The target was a nuclear transport factor 2 family protein from Piscinibacter: MKTTETDVLCHSPEAAVRSLQAAYRRGDLEAAVRCQDFRSEAILRMRRQAISFDAEAIERKARSLELSFRQATVERWPDFEGVTSTITSVEQIFDEFYMAIETGTVGACTYVRTLHLSWIGNRWSVLGAMHRPCTHG

The starting design was a 63-residue minibinder with two helices: SAEELREELVRKWRDYYRALKEGLRLYREGVDRELVRRIFRDLDEAYREIEEVEERFAEALRR

The target site combined a helix and loop, bearing Arg47, Arg48 and Ala50, with strands where hydrophobic Ile93, Met99, Ile101 and Val112 lay among polar Glu91, Thr114 and His116. All structures and binding outcomes here were computed, and none came from an assay. Each mutant was made from the best design so far, called the baseline, and compared with it. The first baseline, the starting design, could not be placed confidently on the target.

## Mutant 1

With histidine in place of Leu20 and leucine in place of Tyr27, both in helix 1, predicted recognition of the target was poorer. Neither design had a reliable pose to explain why, and the baseline stood.

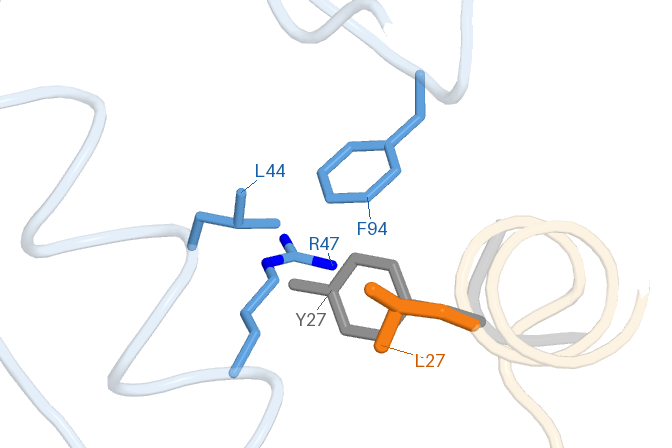
Leucine (orange) in place of Tyr27 (gray) near target Leu44, Arg47 and Phe94 (blue), with the old binder overlaid on the new pose. Each close-up shows one of several predicted models, with close polar atoms joined by dashes; the text counts only contacts that most of the models share.

## Mutant 2

For arginine in place of Phe57, in helix 2, the prediction was reduced binding. Placement remained uncertain, so the cost of trading a ring for a charge could not be traced. Phe57 stayed.

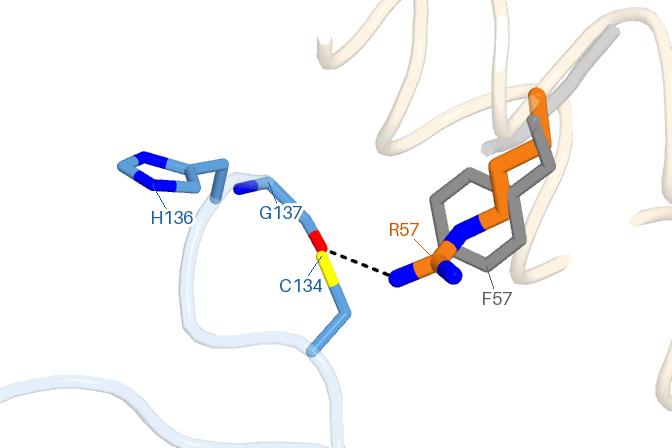
Arginine in place of Phe57 near target Cys134, His136 and Gly137, with the old binder overlaid on the new pose.

## Mutant 3

Tyrosine in place of Phe40, in helix 2, made the modelled binder far stickier toward the target. A confident pose emerged, with Tyr40 hydrogen-bonded to the backbone of target Arg47 and resting against Arg48 and Ala50. The hydroxyl, the only addition, probably anchored this arrangement. This mutant became the baseline.

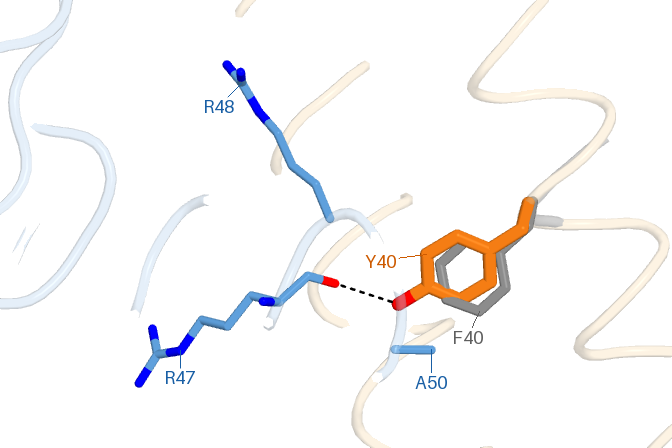
Tyrosine in place of Phe40 near target Arg47, Arg48 and Ala50, with the old binder overlaid on the new pose.

## Mutant 4

With valine in place of Tyr17 and tryptophan in place of Leu24, predicted binding appeared greatly diminished. In helix 1, Tyr17 had hydrogen-bonded to target Arg48 and His116 and touched Ile93, while Leu24 had met target Arg47. The pose became uncertain, perhaps through valine's short reach, tryptophan's bulk or both. Neither was kept.

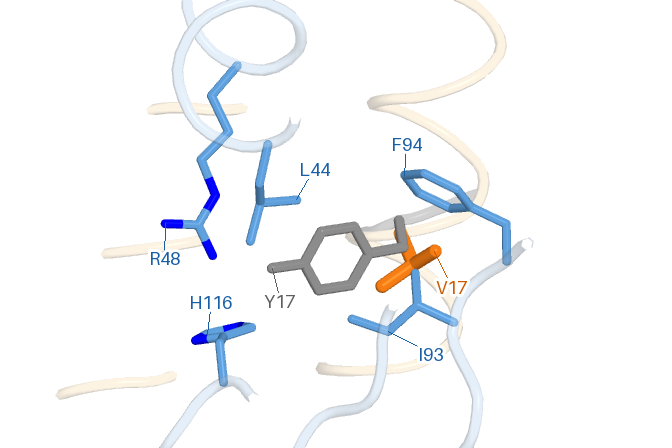
Valine in place of Tyr17, overlaid on the earlier pose, near target Leu44, Arg48, Ile93, Phe94 and His116.

## Mutant 5

Lysine in place of Arg6, early in helix 1, seemed to hurt predicted binding badly. Arginine had hydrogen-bonded to target Ser89, and the mutant had no dependable pose. Since the charge was preserved, arginine's reach or branched tip may have mattered. Arg6 remained.

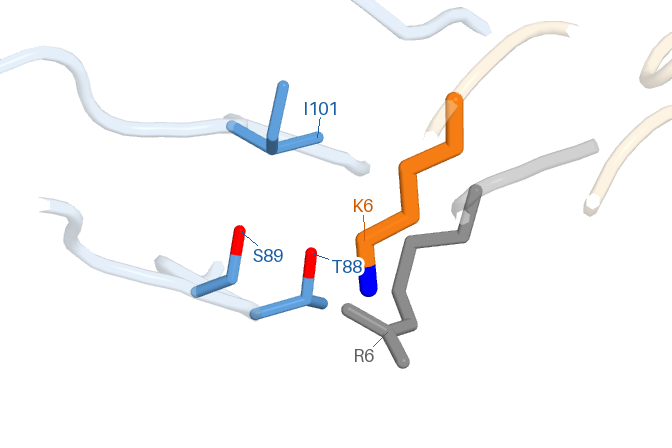
Lysine in place of Arg6 near target Thr88, Ser89 and Ile101.

## Mutant 6

With lysine in place of Glu54, in helix 2, computed recognition was better. Lysine still touched target Val112 but gave up glutamate's contact with Arg113 and hydrogen bonds to Thr114. Elsewhere, binder Tyr16 gained a hydrogen bond to target Arg48 and binder Lys21 met target Phe94, while binder Trp13 and Tyr27 left target His116 and Ala50, respectively. These mixed changes did not clearly explain the gain. Lys54 was carried forward.

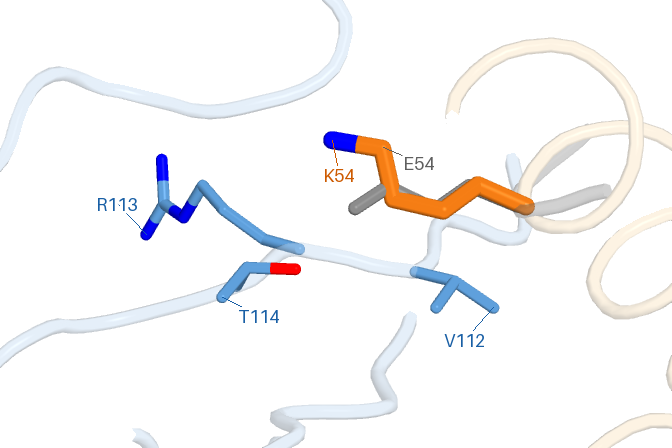
Lysine in place of Glu54 near target Val112, Arg113 and Thr114.

## Mutant 7

For phenylalanine in place of Trp13, in helix 1, the prediction was sharply reduced binding. The new ring still lay against target Met99 and Thr114 but could not hydrogen-bond to the latter. Binder Tyr16 also lost its bond to target Arg48, although binder Tyr27 gained bonds to the target loop. The cost may therefore have extended beyond position 13. The baseline was unchanged.

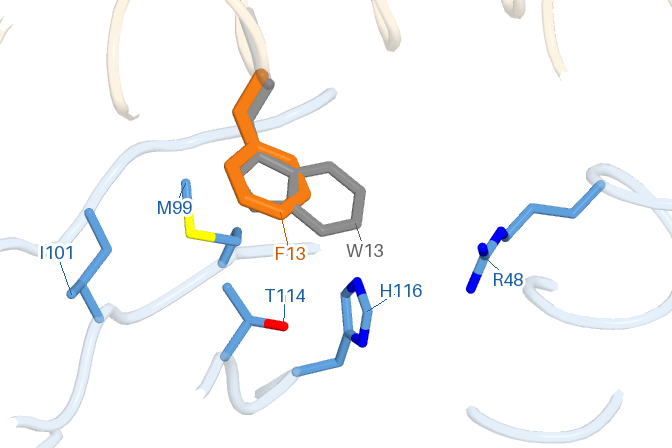
Phenylalanine in place of Trp13 near target Arg48, Met99, Ile101, Thr114 and His116.

## Mutant 8

Glycine in place of Tyr16 and phenylalanine in place of Tyr40 made the modelled binder far less sticky. The pair removed the groups bonding to target Arg48 and the Arg47 backbone, and no reliable pose remained. Glycine may also have loosened helix 1, but the effects could not be separated. Both were discarded.

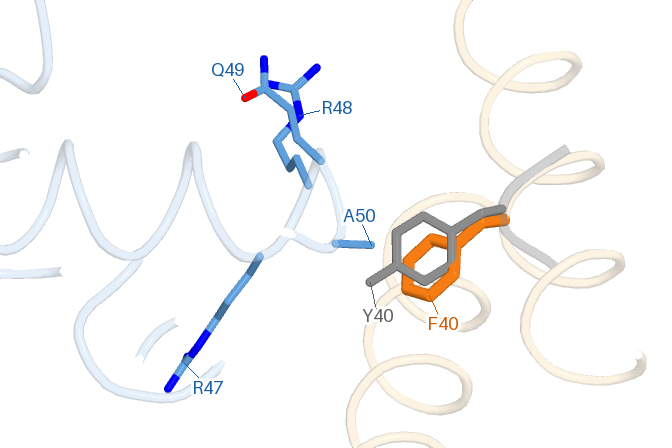
Phenylalanine in place of Tyr40, overlaid on the earlier pose, near target Arg47, Arg48, Gln49 and Ala50.

## Mutant 9

With leucine in place of Val10 and glutamate in place of Tyr47, predicted binding appeared enhanced. In helix 1, valine had touched target Glu91, whereas leucine reached Ser89 and hydrophobic Ile101. In helix 2, tyrosine had only grazed target Arg48, whereas glutamate formed a salt bridge with it. Binder Lys54 also gained a hydrogen bond to target Thr114. Either improved chemical match could have contributed, and both replacements entered the baseline.

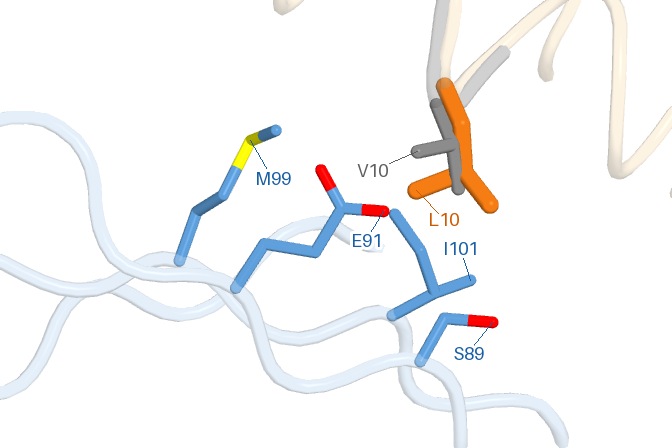
Leucine in place of Val10 near target Ser89, Glu91, Met99 and Ile101.

## Mutant 10

Methionine in place of Trp13, with tryptophan in place of Arg14, seemed to hurt computed binding severely. Methionine preserved packing against target Met99 and Thr114 without the hydrogen bond. The new tryptophan spread over target Glu91, Gln92, Ile93 and Met99 but sacrificed arginine's salt bridge to Glu91, and binder Tyr16 left target Arg48. Added packing apparently did not repay the polar losses, and the pair was dropped.

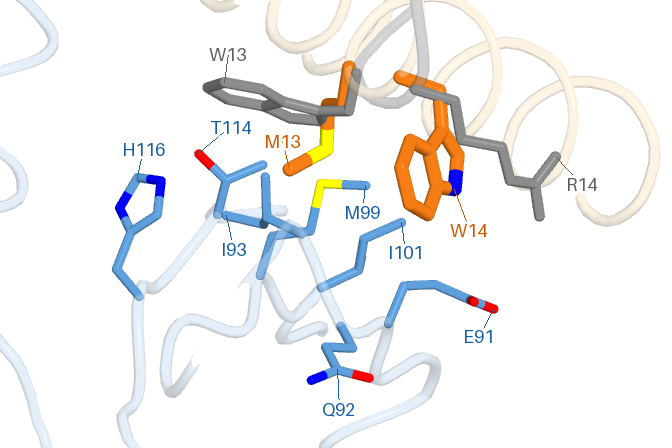
Methionine in place of Trp13 and tryptophan in place of Arg14 near target Glu91, Gln92, Ile93, Met99, Ile101, Thr114 and His116.

## Mutant 11

With leucine in place of Trp13 and serine in place of Leu24, predicted recognition was better. Leu13 lay against target Met99 and Ile101, so tryptophan's bond to Thr114 was dispensable here. Ser24 lost leucine's contact with target Phe53 but still touched Arg47 and now hydrogen-bonded to it. Binder Tyr17 gained target Met99, and binder Tyr27 regained target Ala50.

Unlike in the earlier position 13 mutants, binder Tyr16 kept its hydrogen bond to target Arg48, though it lost packing there. That difference may have mattered, but neither replacement could be credited alone. Both were carried forward.

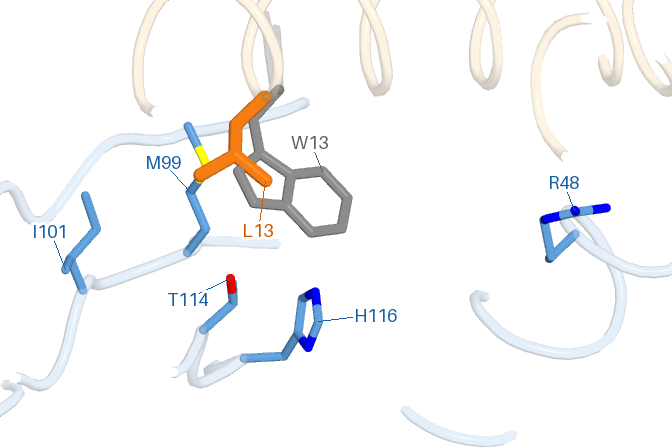
Leucine in place of Trp13 near target Arg48, Met99, Ile101, Thr114 and His116.

## Mutant 12

For leucine in place of Tyr17, the prediction was much weaker binding. Leucine maintained contact with target Ile93 and Met99 but lost the hydrogen bond to His116, while helix 2 contacts shifted a little. Hydrophobic packing alone seemed insufficient here, and Tyr17 stayed.

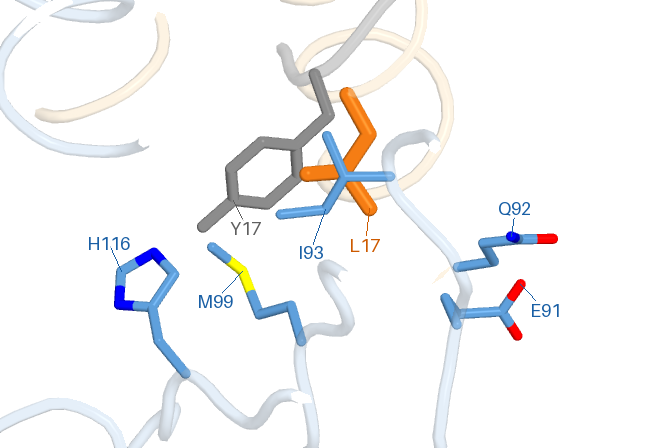
Leucine in place of Tyr17 near target Glu91, Gln92, Ile93, Met99 and His116.

## Mutant 13

Arginine in place of Tyr27 left the modelled binder about as sticky as before. It lost contact with target Ile51 but still touched Ala50 and bonded to its backbone, suggesting that another hydrogen-bond donor could serve. The baseline stood.

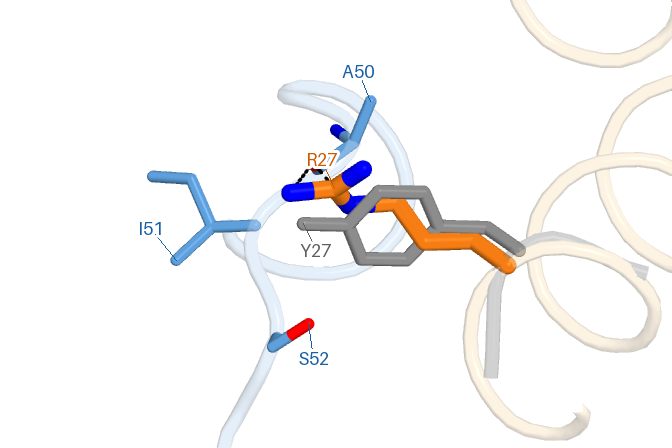
Arginine in place of Tyr27 near target Ala50, Ile51 and Ser52.

## Mutant 14

With histidine in place of Tyr27, predicted binding appeared essentially unaffected. Histidine preserved the interactions with target Ala50 and exchanged Ile51 packing for a hydrogen bond to Ser52, apparently an even trade. Tyr27 was retained.

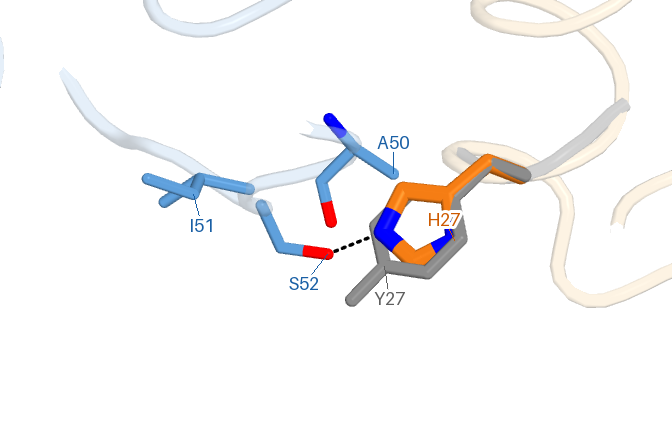
Histidine in place of Tyr27 near target Ala50, Ile51 and Ser52.

## Mutant 15

Asparagine in place of both Leu13 and Leu20 seemed to hurt predicted binding. Asn13 kept target Met99 but lost Ile101. Asn20 kept target Arg48 and traded packing against Arg47 for a bond to its backbone. Binder Ser24 lost its bond to that arginine, and binder Tyr17 left target Met99. Small amides probably covered these surfaces less well than leucines, though their separate costs were unknown. Neither was kept.

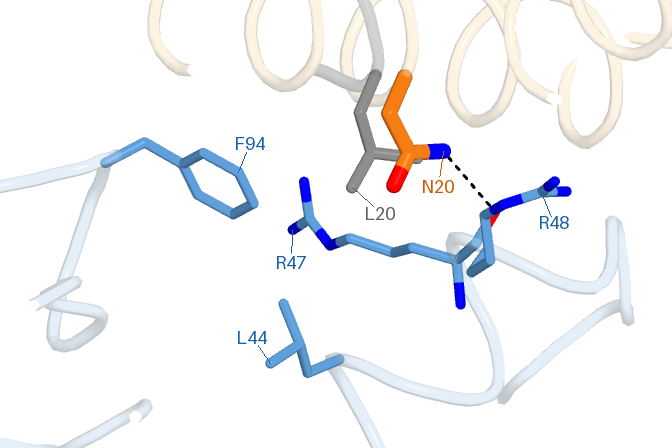
Asparagine in place of Leu20 near target Leu44, Arg47, Arg48 and Phe94.

## Mutant 16

With phenylalanine in place of Tyr17 and arginine in place of Leu61, computed recognition was far poorer. The first removed the hydroxyl that bonded to target His116, and the second put a charge where helix 2 had rested on target Thr103 and Thr110. Either might explain why the pose became uncertain. The baseline held.

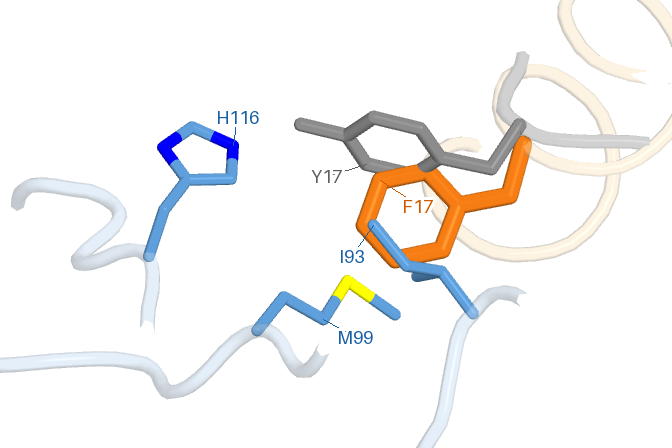
Phenylalanine in place of Tyr17, overlaid on the earlier pose, near target Ile93, Met99 and His116.

## Mutant 17

For glutamine in place of Leu9 and aspartate in place of Glu47, the prediction was greatly reduced binding. Leu9, in helix 1, had touched target Ile101, and Glu47 had paired with target Arg48. Added polarity or a shorter acid could have weakened these contacts, but there was no trustworthy pose to check. Both were discarded.

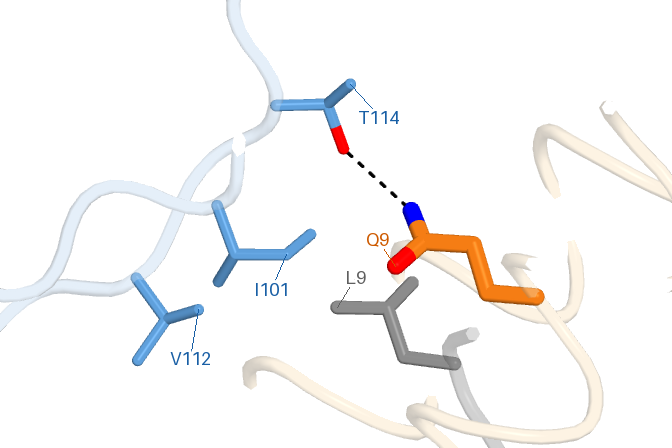
Glutamine in place of Leu9 near target Ile101, Val112 and Thr114.

## The design and its target

The best design was mutant 11, carrying Leu10, Leu13, Ser24, Tyr40, Glu47 and Lys54. It had a confident interface and far better predicted binding than the start.

Its sequence was: SAEELREELLRKLRDYYRALKEGSRLYREGVDRELVRRIYRDLDEAEREIEEVKERFAEALRR

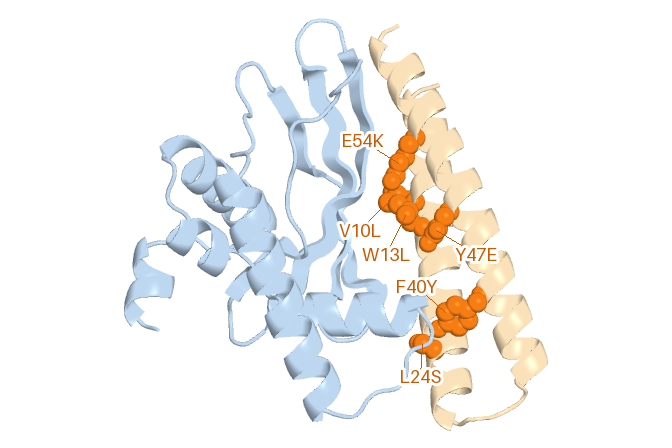
The final complex, with the target pale blue, the binder pale orange and side chains that differ from the start as orange spheres.

At the target's helix and loop, the predictions favored polar partners supported by packing. The clearest case was binder Tyr40, bonding to the backbone of target Arg47. Binder Tyr16, Asp44 and Glu47 engaged target Arg48, binder Ser24 bonded to target Arg47, and binder Leu20 lay against both arginines. Binder position 27 accepted tyrosine, arginine or histidine.

Across the target's strands, the predictions favored leucines at binder positions 9, 10 and 13 around target Ile101, although these were tested only in paired replacements. Binder Phe57 and Leu61 added hydrophobic cover around target Thr103. The favored polar pairings, binder first, were Arg6 with Ser89, Arg14 with Glu91, Tyr17 with His116 and Lys54 with Thr114.

The predictions argued against removing the binder's tyrosines at 17 and 40 or placing phenylalanine at 13 and, less directly, against making its leucine patch polar or shortening Glu47. Even a conservative replacement, lysine in place of Arg6, carried a large predicted cost.